A tyrosine on a β-strand, with an aspartate and an arginine close by on the same strand, marks the site considered here on the 16S rRNA (guanine(966)-N(2))-methyltransferase RsmD from Bacillota. The binder is a 69-residue helical minibinder. All structures, and the effect of every change, are computed predictions rather than measurements.

Target sequence: MRVISGDRRGMQLKAVPGQSTRPTTDKVKESIFNMIGPYFDGGMMLDLYGGSGSIGIEAISRGMSHAILVDKDKKAIDTINANVKQARYEDEIDVYRNDSERALKAIVKKEHQFALIFLDPPYKNHRLDKELLFIAENKLLEKNGIIVVEHAFDEPLQEQYEELMCIREERYGDTMISLFEWKEQSE

Starting binder sequence: MSAEEVREAVDRIAREAIRNANRDILHRLWRNRDRLIALGALPSVFDEIRAEQDRLKEDWAPDLDLDAQ

The two are predicted to dock like this:
Amino acid sequence: MRVISGDRRGMQLKAVPGQSTRPTTDKVKESIFNMIGPYFDGGMMLDLYGGSGSIGIEAISRGMSHAILVDKDKKAIDTINANVKQARYEDEIDVYRNDSERALKAIVKKEHQFALIFLDPPYKNHRLDKELLFIAENKLLEKNGIIVVEHAFDEPLQEQYEELMCIREERYGDTMISLFEWKEQSE
Amino acid sequence: MSAEEVREAVDRIAREAIRNANRDILHRLWRNRDRLIALGALPSVFDEIRAEQDRLKEDWAPDLDLDAQ
């Protein structure tokens, strides 16, 4: 697992030890960033299921200004912190141990929006529909922002959550990547 | 732009970002601090930016971080 492009290209990242969670492969990560980037001019991102921190570190390496990474698993948090330190992104990346729903509620109180939100929950029977609806209802996504959802191919998402529209889906084996953005206004 | 114009522009943008708690702008300025200082920005404005970034992080931690509660 490595940083693919940007300021930290080629850096090797540690995996979360002993986890049964599905890690995003370098190939899938490259495809995601080709669809949403490939490079950024600032902007903040949120990753509610940070894992090893691979997505957040890649986003900062490619030009995003700040990342908020959340995971409920202590081993994941320790791995994120080690990778962030190795990448020298302690100034750019804030790491919090929490449940995704609790984190979303806390973030709403901060009245803050994100240019990129990434959702990659580790287990079946996850709360993606509820989290997408919550993000839409509370306007957590910037006007021109994108939500990236990594989910199982056999667990399809809805085409729309409030004013958030699925604008693209790409399949990678048993994994589906779905992109959501605000529906265009009729003007 | 002259060095004075850069200094005045960076000071204005930083003050506005601090006033609005605009984390994106604060982080953009921070990441470019060496280049901006070379162009005329005062180093002291980045001390203020860093302090504001730290305050915002500390403000979020009690609500977001189970280990800080």

In the starting model, binder helix 2 lies against target Asp41 to Met44, Ser65, His66 and Asp91. Helix 3 and the tail meet target Asp91, Asp94 to Asn98 and the helix bearing Lys110. Each mutant is made from and compared with the baseline, the best design so far.

With K57H and D65N introduced, predicted affinity falls sharply. In helix 3, binder His57 trades the lysine's salt bridge with target Asp94 for hydrogen bonds to Asp94 and Tyr96. Binder Asn65, in the tail, keeps the aspartate's contacts with target Tyr96 and the Arg97 backbone, while binder Arg23 loses its hydrogen bond to target His66. Either missing charge may be responsible.

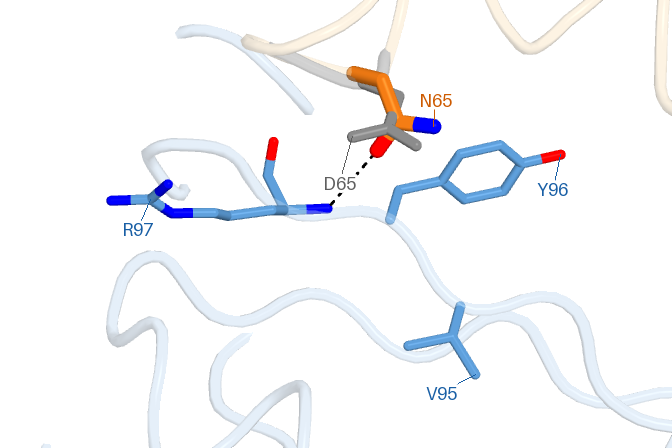
D65N beside target Val95, Tyr96 and Arg97, with the old side chain gray, the new one orange and target residues blue. These views use one predicted model apiece and draw its polar contacts as dashes; the text goes by what most predictions agree on, which may be fewer bonds.

The I25T/L56I mutant is predicted to be affinity-enhancing. Neither position, in binder helices 2 and 3 respectively, touches the target steadily before or after, so the contacts do not explain the gain. Both changes enter the baseline.

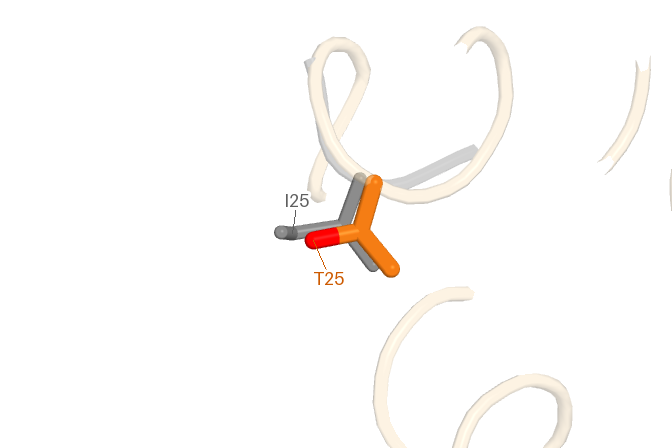
I25T, with no target residue near enough to draw.

With D11E and L66V, the modelled complex stays about as strong as before. Binder Val66 preserves the leucine's backbone hydrogen bond with target Arg97 and its packing against Arg97 and Asn98, as suits a pairing made through the main chain. Binder Asp67 stops packing against that arginine, and position 11 in helix 1 has no stable contact. Neither change is kept.

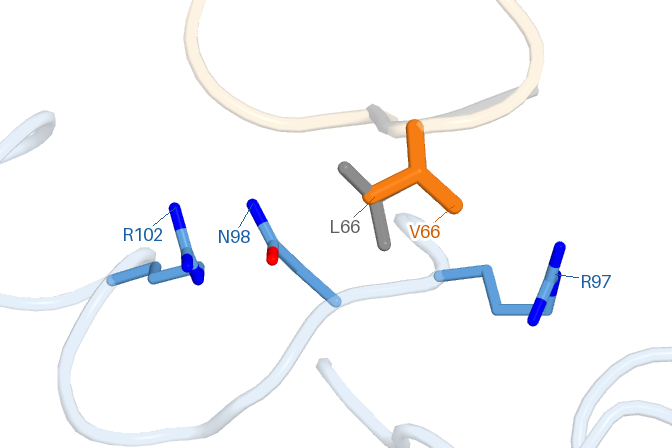
L66V beside target Arg97, Asn98 and Arg102.

The D11L and P43D substitutions are together roughly neutral with respect to predicted affinity. These positions, in binder helices 1 and 3, stay off the interface, and the baseline is unchanged.

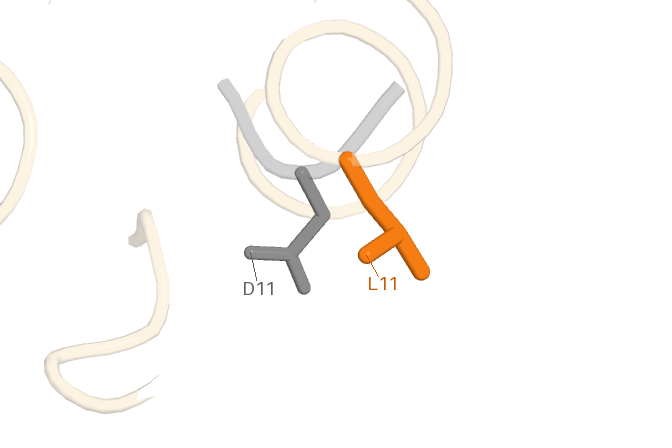
D11L, with no target residue within drawing range.

For R28T with D65Y, predicted affinity is much worse. Binder Arg28 in helix 2 engages both the carboxylate and the backbone of target Asp41, whereas the short threonine only grazes target Gly42 and Ser65. Binder Tyr65 still rests on target Tyr96 but loses the hydrogen bond to the Arg97 backbone, and binder Leu66 no longer packs against that arginine. Either site could account for the drop.

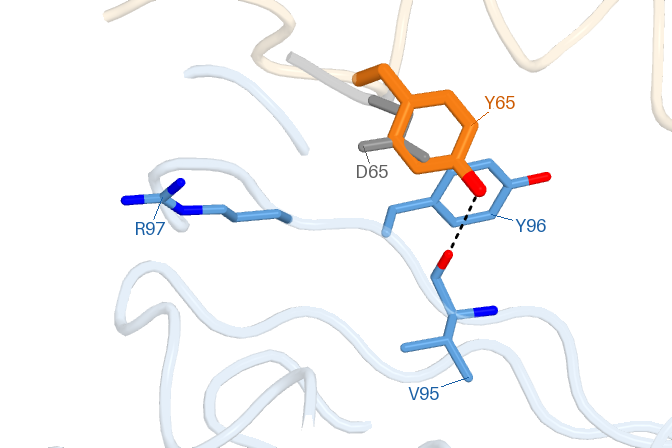
D65Y beside target Val95, Tyr96 and Arg97.

With K57Q and L66F introduced, computed affinity falls. Binder Gln57 touches target Asp94 but cannot form a salt bridge. Binder Phe66 retains the backbone pairing while its packing shifts from target Arg97 to Arg102, and binder Asp65 and Asp67 each give up a contact with target Arg97. The lost charge and a tail disturbed by the bulky ring are both plausible causes.

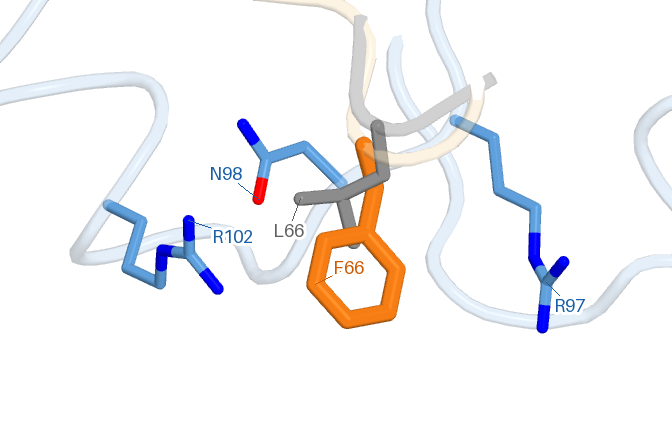
L66F beside target Arg97, Asn98 and Arg102.

The D24G/R31H mutant is predicted to be strongly affinity-reducing. Glycine removes the hydrogen bonds from binder Asp24 to target Ser65 and the Gly43 backbone, and may also loosen helix 2. Binder Arg31 reaches target Asp7 and the backbone of Ile60 and Met64, while the shorter histidine finds no lasting partner. Binder Arg23 and Trp30 also lose hydrogen bonds, suggesting a disturbance along the helix.

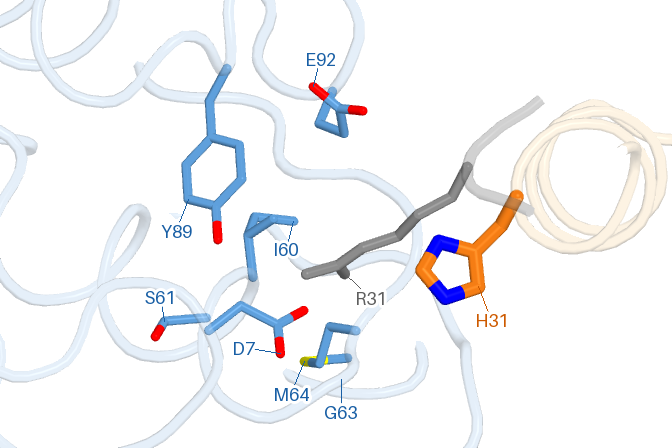
R31H among target Asp7, Ile60, Gly63, Met64 and Glu92.

Owing to D59E and D63N, the modelled complex weakens greatly. In the baseline, both of these helix 3 aspartates form salt bridges with target Lys110. Binder Glu59 keeps only the backbone hydrogen bond despite its charge, and the neutral Asn63 merely brushes the lysine. Pairing with this lysine appears to depend on side-chain length as well as charge, although the two changes are not separated.

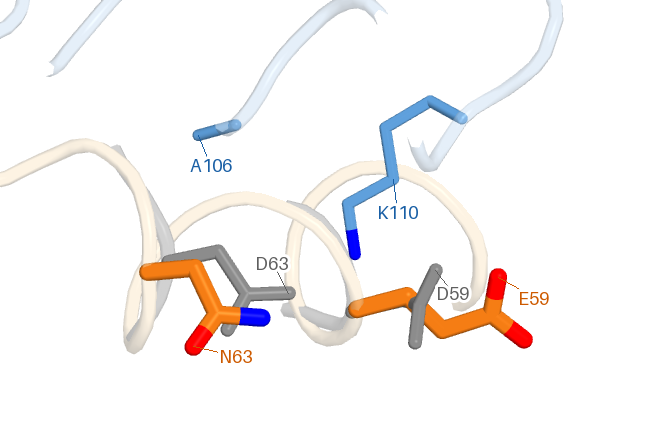
D63N and D59E beside target Ala106 and Lys110.

The H27Q, R31L, W60S and D67E substitutions greatly reduce predicted affinity. The mutant cannot be placed reliably on the target, so its contacts are unknown. In the baseline, binder His27 hydrogen-bonds to target His66, binder Arg31 and Asp67 form salt bridges, and binder Trp60 lies against target Ile68, Lys110 and His112. Serine cannot replace that broad ring surface, but any of the changes may contribute.

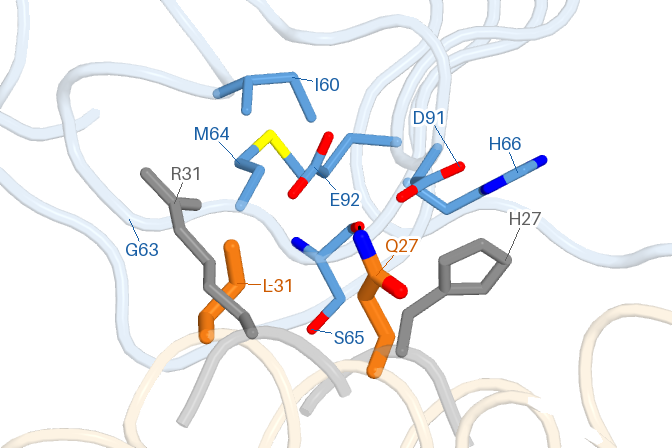
R31L and H27Q near target Met64, Ser65, His66, Asp91 and Glu92.

For R31Q, D59E, L64I and L66E, predicted affinity is far worse, again without a dependable bound arrangement. Binder Leu64 normally fits against target Tyr96, Ala106 and Ile107, where a β-branched residue may sit poorly. The salt-bridging residues at binder positions 31 and 59 and the nonpolar one at 66 change too, leaving the cause unresolved.

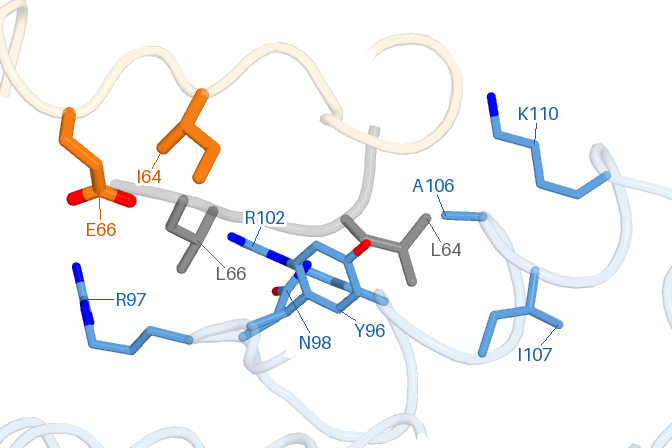
L64I and L66E, overlaid on the baseline pose, near target Tyr96, Arg97, Asn98, Ala106 and Ile107.

With A3P, N22D, P62K and L66V introduced, predicted affinity rises. Binder positions 3, 22 and 62 make no persistent target contact, and Val66 reproduces the leucine's interactions. Elsewhere, binder Trp60 gains packing against target Ile107, and binder Ala61 against target Tyr96. Removing a proline from helix 3 may let these neighbours settle closer, though no mutant isolates that change. All four enter the baseline, in which binder Arg31 now hydrogen-bonds to the backbone of target Gly63.

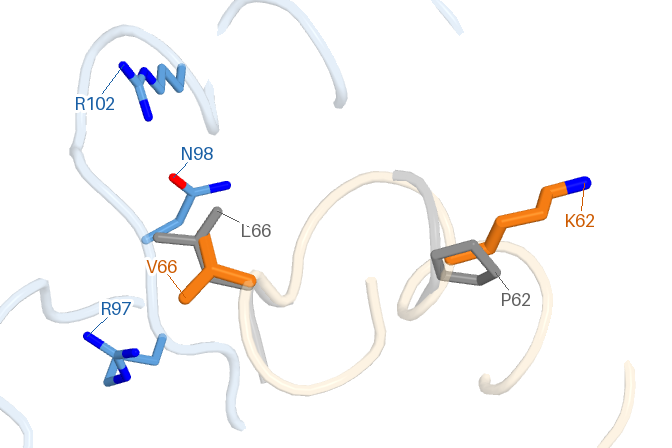
L66V and P62K, shown with target Arg97, Asn98 and Arg102.

The R31Q/K57L/D59S/D67E mutant is computed to be strongly affinity-reducing. Binder Leu57 and Ser59 still touch target Asp94 and Lys110, respectively, but without salt bridges, whereas binder Glu67 keeps the one to target Arg97. Binder Gln31 turns to target Glu92, and binder His27 and Trp30 lose their hydrogen bonds to target His66 and Asp91. The penalty may accumulate across both helices.

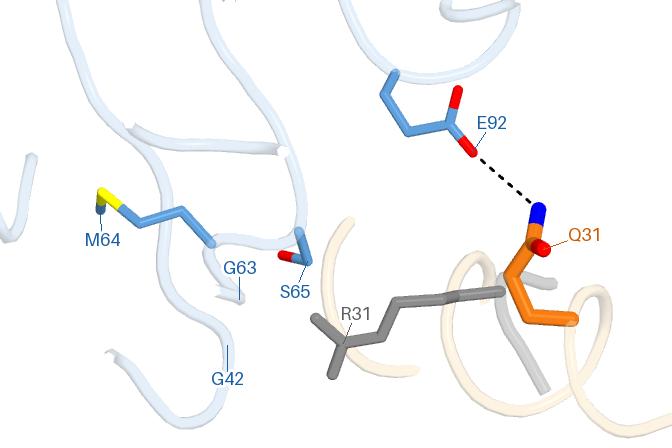
R31Q near target Gly42, Gly63, Met64, Ser65 and Glu92.

Owing to R31M, D59N, A61L and D67N, the predicted complex weakens greatly. The binder's new asparagines give up the salt bridges with target Lys110 and Arg97, and its Met31 side chain cannot donate a hydrogen bond to target Gly63. Binder Leu61 touches target Tyr96, as the alanine does. Binder His27 and Trp30 again lose hydrogen bonds, so depleted polar pairing is the likeliest explanation.

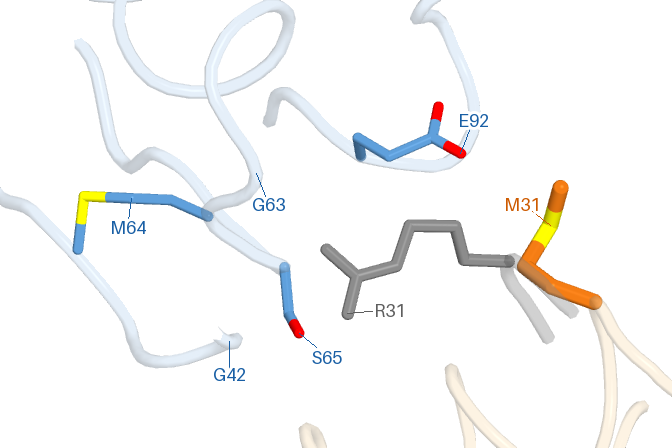
R31M near target Gly42, Gly63, Met64, Ser65 and Glu92.

The D24T and R31K substitutions are about neutral with respect to predicted affinity. Binder Thr24 loses the aspartate's hydrogen bonds, and Lys31 rests against target Gly63 and Ser65 without forming one. The salt bridge from binder Arg28 to target Asp41 and the hydrogen bond from binder Trp30 to target Asp91 also disappear. The contacts do not explain this tolerance, although retaining a long, positive side chain at position 31 may help. The baseline stands.

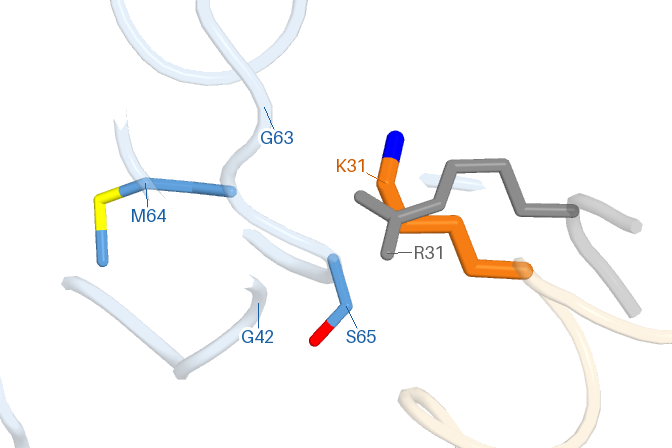
R31K near target Gly42, Gly63, Met64 and Ser65.

For D24L, W30N, R50Y and L64F, predicted affinity is much worse, and no trustworthy placement emerges. The changes replace binder Trp30 and Arg50, which both engage target Asp91, and remove the polar group at binder position 24. Phenylalanine may also crowd the space beside target Tyr96, Ala106 and Ile107. Their separate effects are unknown.

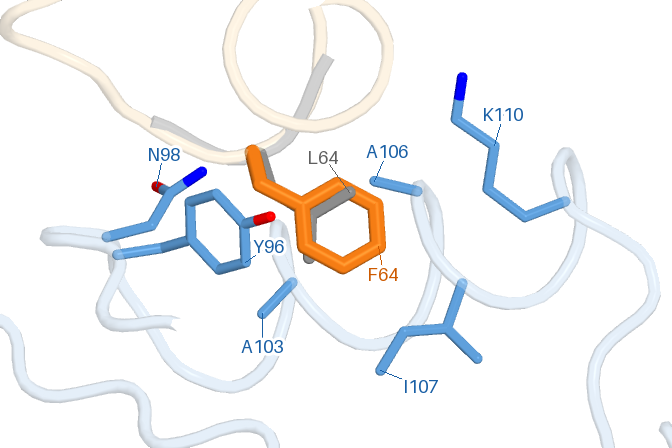
L64F among target Tyr96, Asn98, Ala103, Ala106, Ile107 and Lys110.

With D11E, I13R, R23P and V66P introduced, predicted affinity falls. The helix 1 changes stay off the interface. Binder Pro23 still touches target Met44 and His112 but loses the arginine's bonds to target His66 and Asp94. Binder Pro66 loses the backbone pairing with target Arg97, plausibly because proline has no amide hydrogen, and binder Asp65 also disengages.

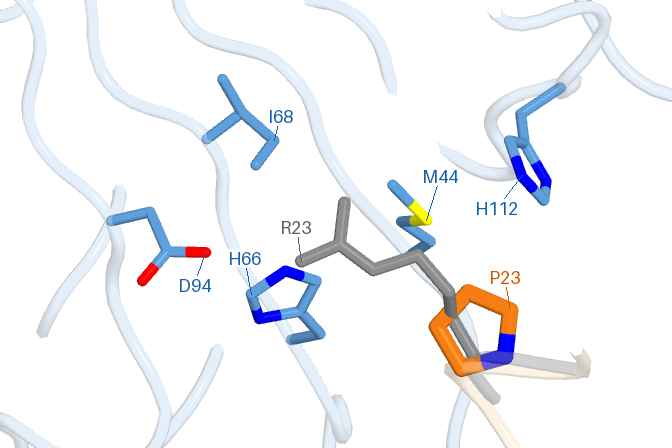
R23P near target Met44, His66, Ile68, Asp94 and His112.

The best design overall carries A3P, N22D, I25T, L56I, P62K and L66V. It is predicted to bind far better than the starting design, with a confidently modelled interface.

Final binder sequence: MSPEEVREAVDRIAREAIRNADRDTLHRLWRNRDRLIALGALPSVFDEIRAEQDRIKEDWAKDLDVDAQ

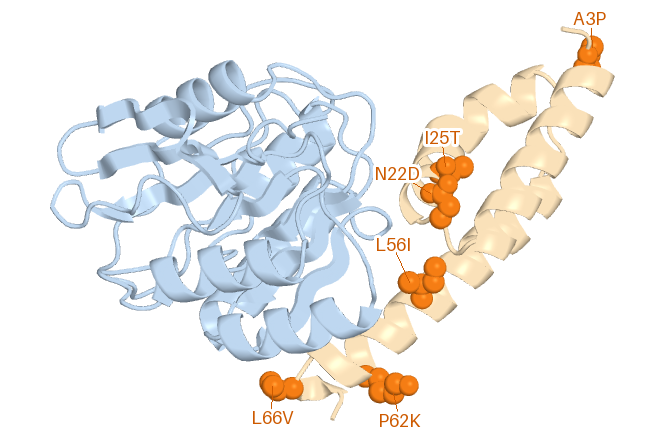
The whole final complex, with the target pale blue, the binder pale orange and side chains that differ from the start as orange spheres.

The predictions favor a nonpolar core ringed by complementary charges, although every mutant combines changes and individual roles remain inferences. Binder Trp60, Ala61 and Leu64 cover the surface around target Tyr96 and Ile107. Around them, the models prefer binder aspartates at 59 and 63 for target Lys110, a lysine at 57 and an arginine at 23 for target Asp94, and an acidic residue at 67 for target Arg97. The binder's tail is best served by Asp65 and by valine or leucine at 66, with the backbone free to pair with the target strand. The best design also retains His27 against target His66, Arg28 against target Asp41, and Trp30 and Arg50 against target Asp91, while binder position 31 appears to accept arginine or lysine.

The predictions disfavor combinations that neutralize these charges, lengthen binder Asp59, replace binder Trp60 or Leu64, or put proline at binder positions 23 and 66. The predicted gains come with largely preserving the contact residues while changing positions that do not themselves touch the target.